The target is an anti-sigma factor antagonist from Eubacteriales.

Target sequence: MYSLERKGGTLILHMSEELDHHMANQVSRTVDTQIEKGDVRVLIFDFEGMTFMDSSGIGMVLGRNRKMEFLGGKTYVTGISPSVDRIFSMSGLYRIISKYQERNEAYEPRK

Starting nanobody, numbered sequentially along the chain: EVQLVESGGGLVQPGRSLTLSCAASGFTSSNYIMGWYRQAPGKQRELVAAIRGGGTLYADSVKGRFTISRDNAKNSIYLQMNSLRPEDTALYYCALRILLGGPLSAGFYYYWGQGTQVTVSS

Predicted complex (target, then binder):
Amino acid sequence: MYSLERKGGTLILHMSEELDHHMANQVSRTVDTQIEKGDVRVLIFDFEGMTFMDSSGIGMVLGRNRKMEFLGGKTYVTGISPSVDRIFSMSGLYRIISKYQERNEAYEPRK
Amino acid sequence: EVQLVESGGGLVQPGRSLTLSCAASGFTSSNYIMGWYRQAPGKQRELVAAIRGGGTLYADSVKGRFTISRDNAKNSIYLQMNSLRPEDTALYYCALRILLGGPLSAGFYYYWGQGTQVTVSS
């Protein structure tokens, strides 16, 4: 289960329960649609409610990060439980994606 | 003043080709991304293709049919559109992102052209 939150140039994906291949595909399509509208500067995956995640969740995050980086944006993860943290560490995700910190809040340069 | 000038739109039959052009001026940064977006009536604007020094990015709906390219000497980008379909009908916008890369978080300026109309109709 997931929900979108948009705050200006920041897009937040709130995820909960189990993340399987089907949910990962749905989230990926939803996030891609939002990125492709333009003006998404920061993408945050919030795992606070997540109880299970298979390997398709890693690909979901990394694939969206590749698109964001190409377009000059940043991707972060937050709400990381000990179990999700172990999965992300073992997969090597943290070599590419950082945990969200207050200093990463949206920076809005003037046009 | 940043300016983006699109050209090359028109009315064409399905299966035909068009080339769009966009000339960019009024900025000095070397760290930028250019691309094409489109908006059909009643639909939200969507990315078509983007180009950045080291590569390209395409929407799935246009892969294999559209090619983005760049002439660095003229600060211009082009969109070669082959095998055009009625669903490609839209107002096509040139877009520029000037990347700031600041110490806080991702930051960029985002600029849009006026658009050039492409109509694919039998």
């Amino acid at each position: 289960m997931y929900s979108l939150e948009r705050k200006g140039g920041t897009l937040i994906l709130h995820m909960s329960e189990e993340l399987d291949h089907h949910m990962a595909n749905q989230v990926s399509r939803t996030v891609d649609t939002q990125i492709e509208k333009g003006d998404v500067r920061v993408l945050i995956f919030d795992f606070e409610g997540m109880t299970f995640m298979d390997s398709s969740g890693i690909g979901m995050v990394l694939g969206r990060n590749r698109k964001m980086e190409f377009l000059g944006g940043k991707t972060y993860v937050t709400g990381i439980s000990p179990s999700v943290d172990r999965i992300f560490s073992m997969s090597g995700l943290y070599r590419i994606i950082s945990k969200y910190q207050e200093r990463n809040e949206a920076y809005e340069p003037r046009k | 003043e940043v300016q983006l000038v699109e050209s090359g739109g028109g009315l064409v039959q399905p299966g035909r080709s068009l080339t769009l052009s966009c000339a960019a001026s009024g900025f000095t940064s070397s760290n930028y991304i250019m691309g094409w977006y489109r908006q059909a009536p009643g639909k939200q604007r969507e990315l078509v293709a983007a180009i950045r020094g080291g590569g390209t990015l395409y929407a799935d709906s246009v892969k294999g049919r559209f090619t983005i390219s760049r002439d660095n000497a003229k600060n211009s980008i082009y969109l070669q559109m082959n095998s055009l379909r009625p669903e490609d009908t839209a107002l096509y916008y040139c877009a520029l992102r000037i990347l700031l890369g600041g110490p806080l978080s991702a930051g960029f300026y985002y600029y849009w052209g006026q658009g050039t109309q492409v109509t694919v109709s039998s």

All structures and binding changes here are computed predictions, not measurements.

## Mutant 1: Arg52Leu and Leu57Lys

Built from the starting design, this mutant is predicted to be a far weaker binder. Before these CDR2 changes, Arg52 hydrogen-bonds to the backbone of target Glu69 and Phe70, while Leu57 rests against target Lys67, Phe70 and Leu71. The mutant cannot be placed reliably on the target, so its contacts are unknown. The starting sequence remains the working design.

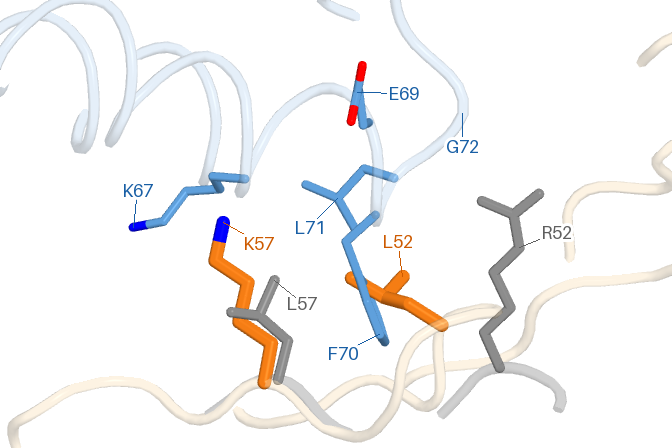
Arg52Leu and Leu57Lys laid onto the earlier pose near target Lys67 and Glu69 to Gly72, with old side chains gray, new ones orange and target residues blue. The close-ups each come from a single predicted structure, whose polar contacts are dashed; the text counts only contacts that most of the models share.

## Mutant 2: Thr56Tyr

With Thr56Tyr in place, the binder is expected to roughly match the working design. Either side chain at this CDR2 position only grazes target Phe70, so the added ring seems to find nothing useful. The change is not kept.

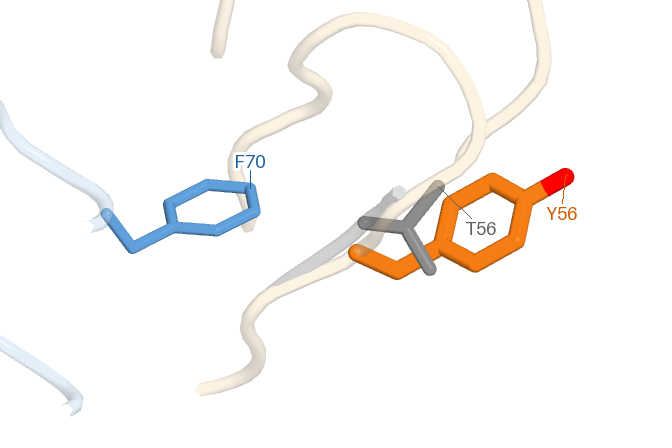
Thr56Tyr beside target Phe70.

## Mutant 3: Gly55Val and Ala106Val

Relative to the working design, these changes greatly weaken the predicted association. Gly55 in CDR2 skims target Phe70, and Ala106 in CDR3 sits against target Gly73 and Lys74. Valine may be too bulky at either site, but the mutant has no dependable placement to show this.

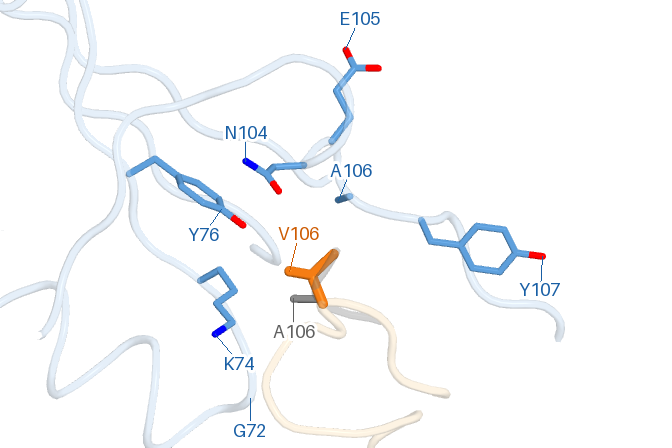
Ala106Val among target Gly72, Lys74, Tyr76 and Asn104 to Tyr107.

## Mutant 4: Leu104Gly and Tyr110Asn

The complex bearing these CDR3 changes is predicted to be far tighter, and both enter the working design. Tyr110 only brushes target Gly38 and Asp39, whereas Asn110 hydrogen-bonds to the Gly38 backbone. Binder position 104 trades faint contact with target Arg103 and Asn104 for faint contact with Lys74 and Tyr76. A short amide suits an exposed loop backbone, and glycine may let CDR3 settle more easily, but their contributions cannot be separated here.

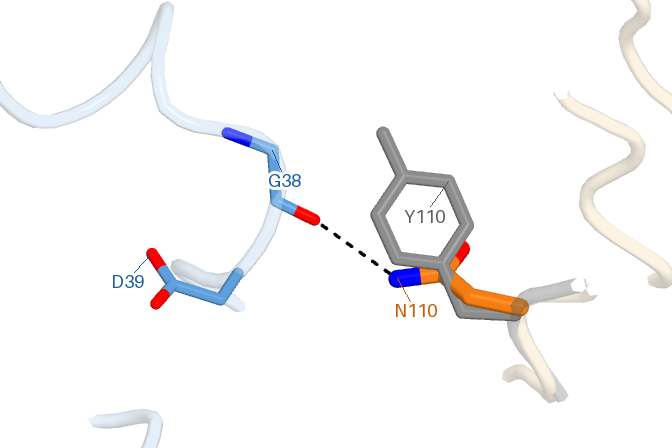
Tyr110Asn beside target Gly38 and Asp39.

## Mutant 5: Phe108Ser

Made from the new working design, the Phe108Ser mutant is modelled as the weaker binder. Phe108 in CDR3 lies against target Arg41 and Gly72 and hydrogen-bonds to Arg41 through its own backbone. Serine holds no lasting contact, and binder Asn110 loses its bond to target Gly38, suggesting that the ring also steadies the surrounding loop.

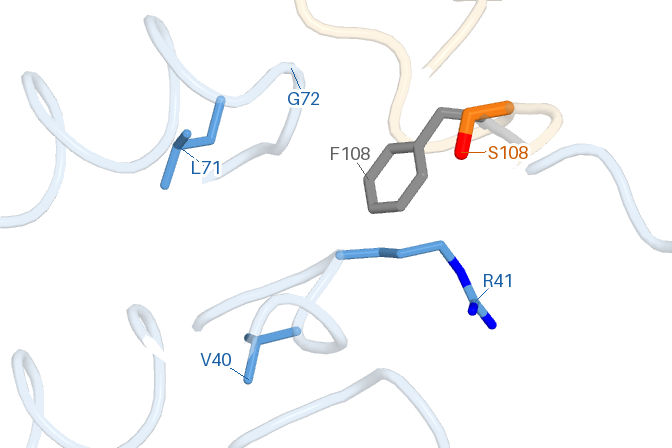
Phe108Ser near target Val40, Arg41, Leu71 and Gly72.

## Mutant 6: Ser105Gly

With Ser105Gly, the nanobody is predicted to outbind the working design, and the change is carried forward. This CDR3 residue goes from a marginal contact with target Gly72 to an equally marginal one with Lys74. The contacts do not explain the gain, though added backbone freedom might.

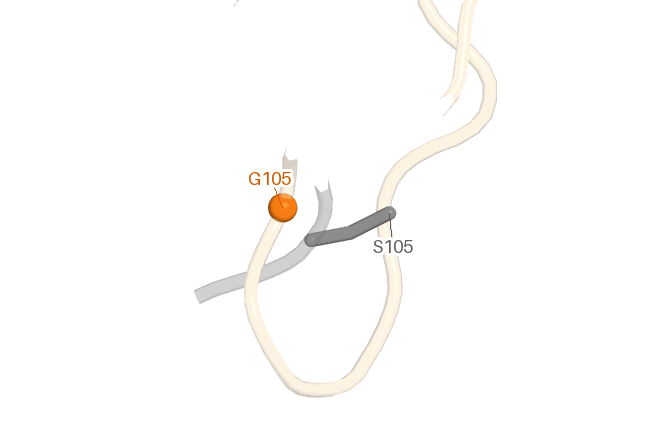
Ser105Gly, with no target residue close enough to draw.

## Mutant 7: Arg52Gln and Asn110Ile

Together, these changes sharply weaken the computed association. Gln52 still leans on target Phe70 but loses arginine's hydrogen bonds to the Glu69 and Phe70 backbone, and Ile110 has no polar side chain to bond with target Gly38. New packing, of binder Arg97 with target Leu71 and binder Ala106 with target Gly73, apparently cannot make up for the lost bonds.

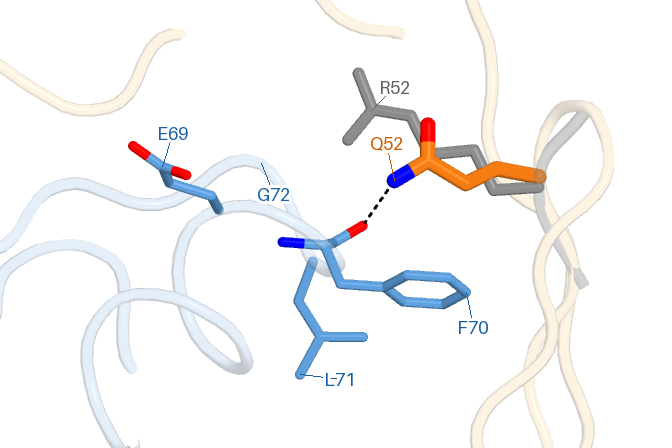
Arg52Gln beside target Glu69, Phe70, Leu71 and Gly72.

## Mutant 8: Phe108Met

The Phe108Met complex is expected to be looser than that of the working design. Methionine keeps the backbone bond to target Arg41 and the packing against Arg41 and Gly72. Binder Tyr37, Leu99 and Gly105 even gain contacts with target Lys37, Gly72 and Arg41, respectively. However, binder Leu57 leaves target Lys67 and Asn110 releases target Gly38, so a flexible chain may seat the binder less well than a flat ring.

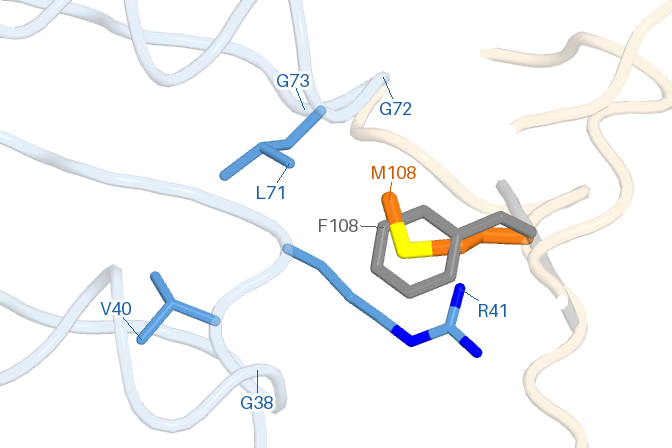
Phe108Met among target Gly38, Val40, Arg41 and Leu71 to Gly73.

## Mutant 9: Arg52His and Gly104Leu

This mutant is predicted to be a weaker binder than the working design. His52 keeps both the packing and the hydrogen bond with target Phe70 but loses the bond to Glu69, probably for lack of reach. Leu104 gains a bond from its backbone to target Tyr76, yet gives up glycine's flexibility. Either change could account for the decline.

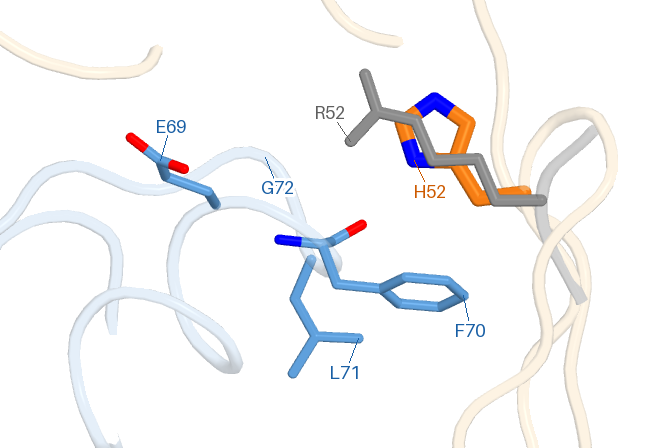
Arg52His near target Glu69, Phe70, Leu71 and Gly72.

## Mutant 10: Leu57Lys

Carrying Leu57Lys alone, the binder is expected to fall far short of the working design, and how it would sit on the target is uncertain. Leucine covers a largely nonpolar patch formed by target Lys67, Phe70 and Leu71. Lysine would bring a charge onto that patch, close to another positive charge, which plausibly explains the loss.

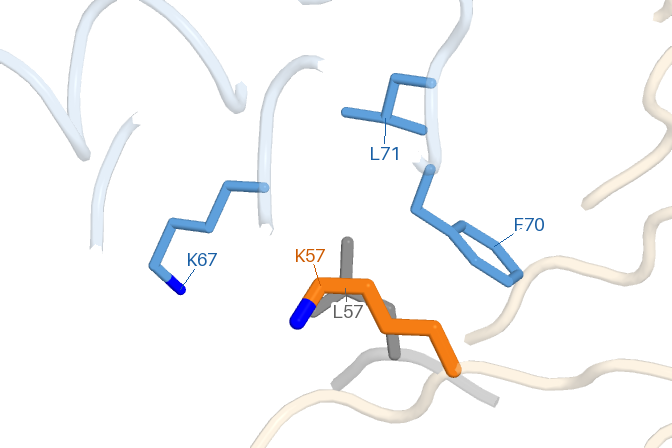
Leu57Lys beside target Lys67, Phe70 and Leu71.

## Mutant 11: Arg97Tyr

Compared with the working design, Arg97Tyr greatly weakens the modelled association. Arg97 in CDR3 bridges the backbones of target Gly38 and Leu71 with hydrogen bonds, while tyrosine bonds only to Gly38. Binder Tyr37 and Ala50 pick up packing with target Lys37 and Phe70, respectively, but the bridge between the target's loop and helix seems to matter more.

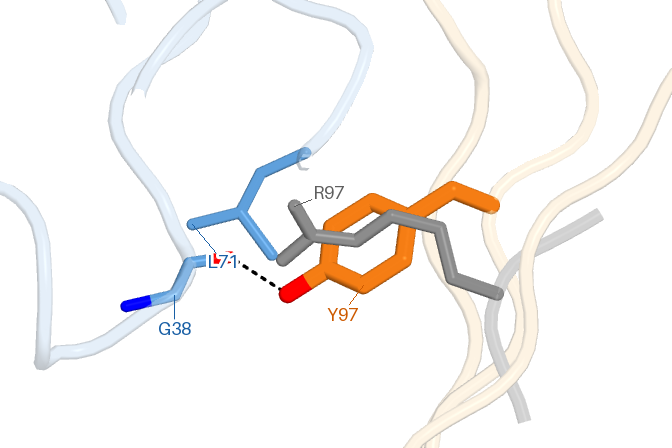
Arg97Tyr with target Gly38 and Leu71.

## Mutant 12: Ala59Lys and Phe108Glu

The complex with these changes is computed to be looser. In CDR2, Lys59 turns a glancing contact with target Glu36 into a salt bridge. Glu108 stays against target Arg41 but, despite the opposite charges, forms no salt bridge, and it loses both the backbone bond and the Gly72 contact. Binder Leu57 and Asn110 also let go of target Lys67 and Gly38, respectively. Matching charges seems a poor trade for the ring's fit.

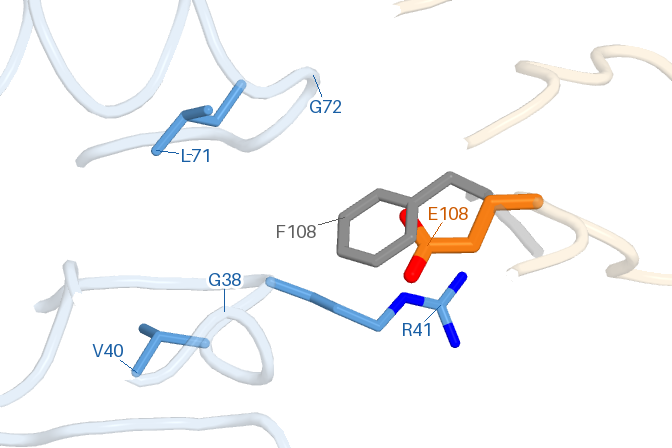
Phe108Glu near target Gly38, Val40, Arg41, Leu71 and Gly72.

## Mutant 13: Arg52Leu

Derived from the working design, the Arg52Leu mutant is predicted to bind far more weakly. Leucine preserves the packing against target Phe70 but cannot hydrogen-bond to the backbone of Glu69 and Phe70. As the sole change, it points to those bonds as arginine's main contribution.

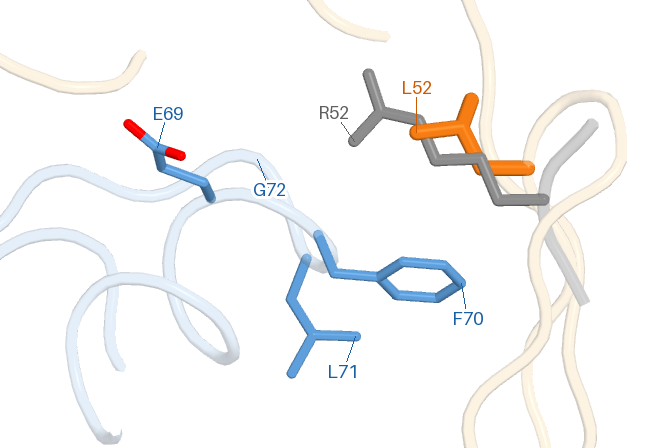
Arg52Leu beside target Glu69, Phe70, Leu71 and Gly72.

## Mutant 14: Leu57Phe and Gly104Trp

With both aromatics in place, the binder is expected to underperform the working design by a wide margin. Phe57 meets target Lys67 and Phe70 but no longer Leu71. Trp104 reaches target Arg103, where glycine only skirts Lys74 and Tyr76, and binder Ala106 gains target Gly73. A poorer fit on the helix, a constrained CDR3, or both could be responsible.

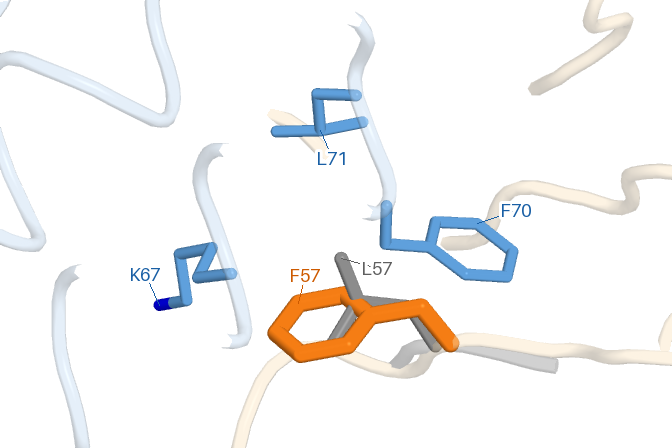
Leu57Phe with target Lys67, Phe70 and Leu71.

## Mutant 15: Ala50Val and Gly105Tyr

These changes weaken the predicted association relative to the working design. Both original residues make little contact, whereas Val50 in CDR2 presses on target Phe70 and Tyr105 lies along target Tyr107, Glu108 and Pro109. The added contacts leave the decline unexplained.

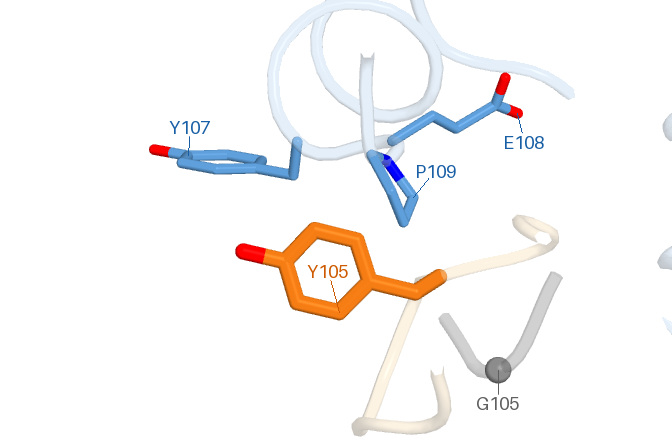
Gly105Tyr beside target Tyr107, Glu108 and Pro109.

## Mutant 16: Arg52Val

The Arg52Val complex is modelled as looser than that of the working design. Like leucine, valine keeps contact with target Phe70 and forfeits the bonds to the Glu69 and Phe70 backbone, again suggesting a need for a hydrogen-bond donor. The contacts do not show why valine costs less than leucine.

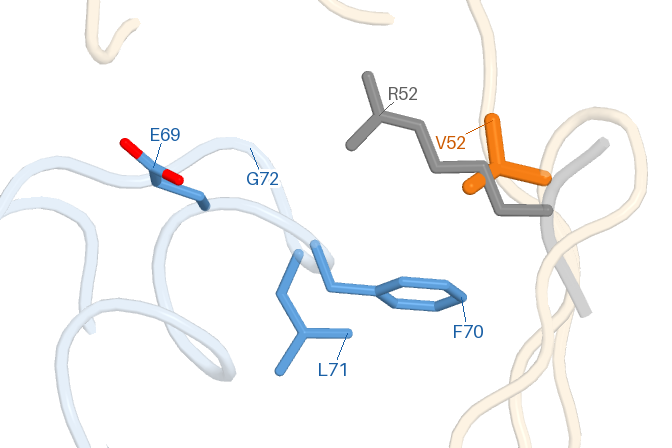
Arg52Val near target Glu69, Phe70, Leu71 and Gly72.

## Mutant 17: Gly55Lys and Phe108Leu

Built on the working design, this mutant is a far weaker binder in the predictions. Lys55, like glycine, hardly engages target Phe70. Leu108 still covers target Arg41 and Gly72, but its backbone bond to Arg41 is gone, as is the bond from binder Asn110 to target Gly38. The visible losses lie in CDR3, though removing the CDR2 glycine may also contribute.

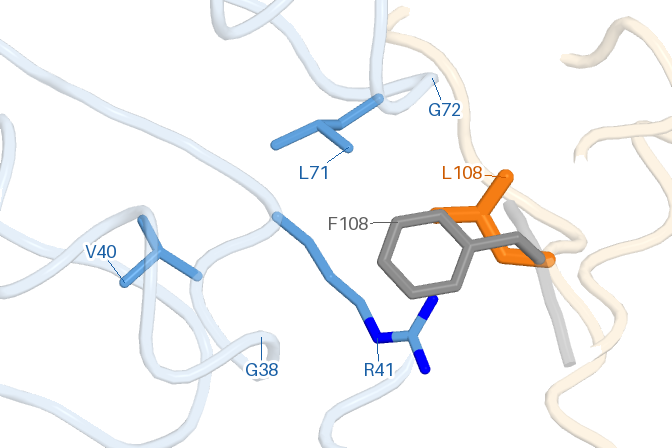
Phe108Leu among target Gly38, Val40, Arg41, Leu71 and Gly72.

## Mutant 18: Leu57Ile

With Leu57Ile, the nanobody is expected to bind less well than the working design. Isoleucine retains target Phe70 and Leu71 but loses Lys67. The two side chains are alike in size and hydrophobicity, so the position of the branch appears to matter.

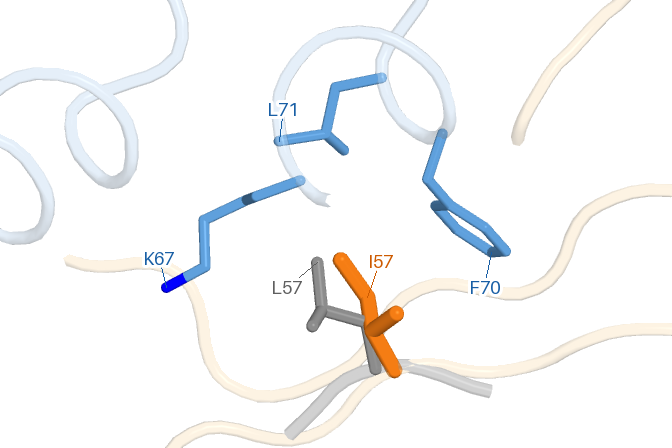
Leu57Ile beside target Lys67, Phe70 and Leu71.

## Mutant 19: Leu57Ile and Phe108Glu

Against the working design, this pair greatly weakens the computed association. Ile57 again misses target Lys67, Glu108 keeps none of phenylalanine's hold on target Arg41 and Gly72, and binder Asn110 loses its bond to target Gly38. The binder also shifts on the target, perhaps because CDR2 and CDR3 are loosened at once.

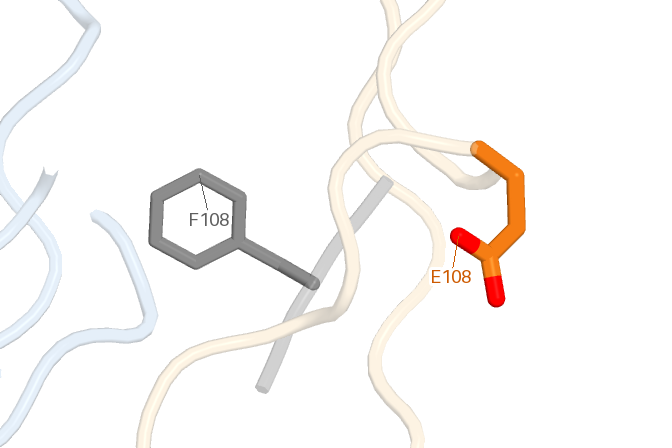
Phe108Glu, with the old binder laid onto the new pose and no target residue near enough to draw.

## The final design and what the target wants

The best design overall is mutant 6, which carries Leu104Gly, Ser105Gly and Tyr110Asn. It is predicted to bind far better than the starting nanobody, and its interface is modelled with confidence.

Final sequence: EVQLVESGGGLVQPGRSLTLSCAASGFTSSNYIMGWYRQAPGKQRELVAAIRGGGTLYADSVKGRFTISRDNAKNSIYLQMNSLRPEDTALYYCALRILLGGPGGAGFYNYWGQGTQVTVSS

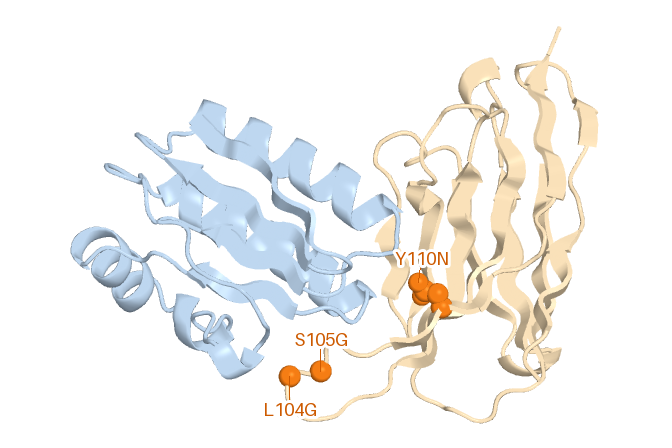
The whole final complex, with the target pale blue, the binder pale orange and side chains that differ from the start as orange spheres.

The predictions favor a binder that hydrogen-bonds to the target's backbone around a closely fitted nonpolar patch. Binder positions 52 and 97 are best served by arginine, a long donor that links target Glu69 and Phe70 from the former and Gly38 and Leu71 from the latter. Asparagine at 110 adds a bond to target Gly38, though its benefit is seen only alongside Leu104Gly.

For packing, the predictions favor leucine at 57, spanning target Lys67, Phe70 and Leu71, and phenylalanine at 108, against target Arg41 and Gly72. Every mutant that replaces this ring also loses the Asn110 bond. Binder Ile33 meets target Leu71, and framework Tyr37, Gln44 and Leu47 hold target Glu36 to Gly38, but alternatives at these positions are untested.

Elsewhere the predictions lean toward small residues: glycine at binder position 105 and, on the evidence of paired changes only, glycine at 55 and 104 and alanine at 50 and 106. They argue against shortening Arg52, replacing Arg97 with tyrosine, charging or reshaping Leu57, giving up the ring at 108, and adding bulk at 104 to 106 merely to reach more of the target.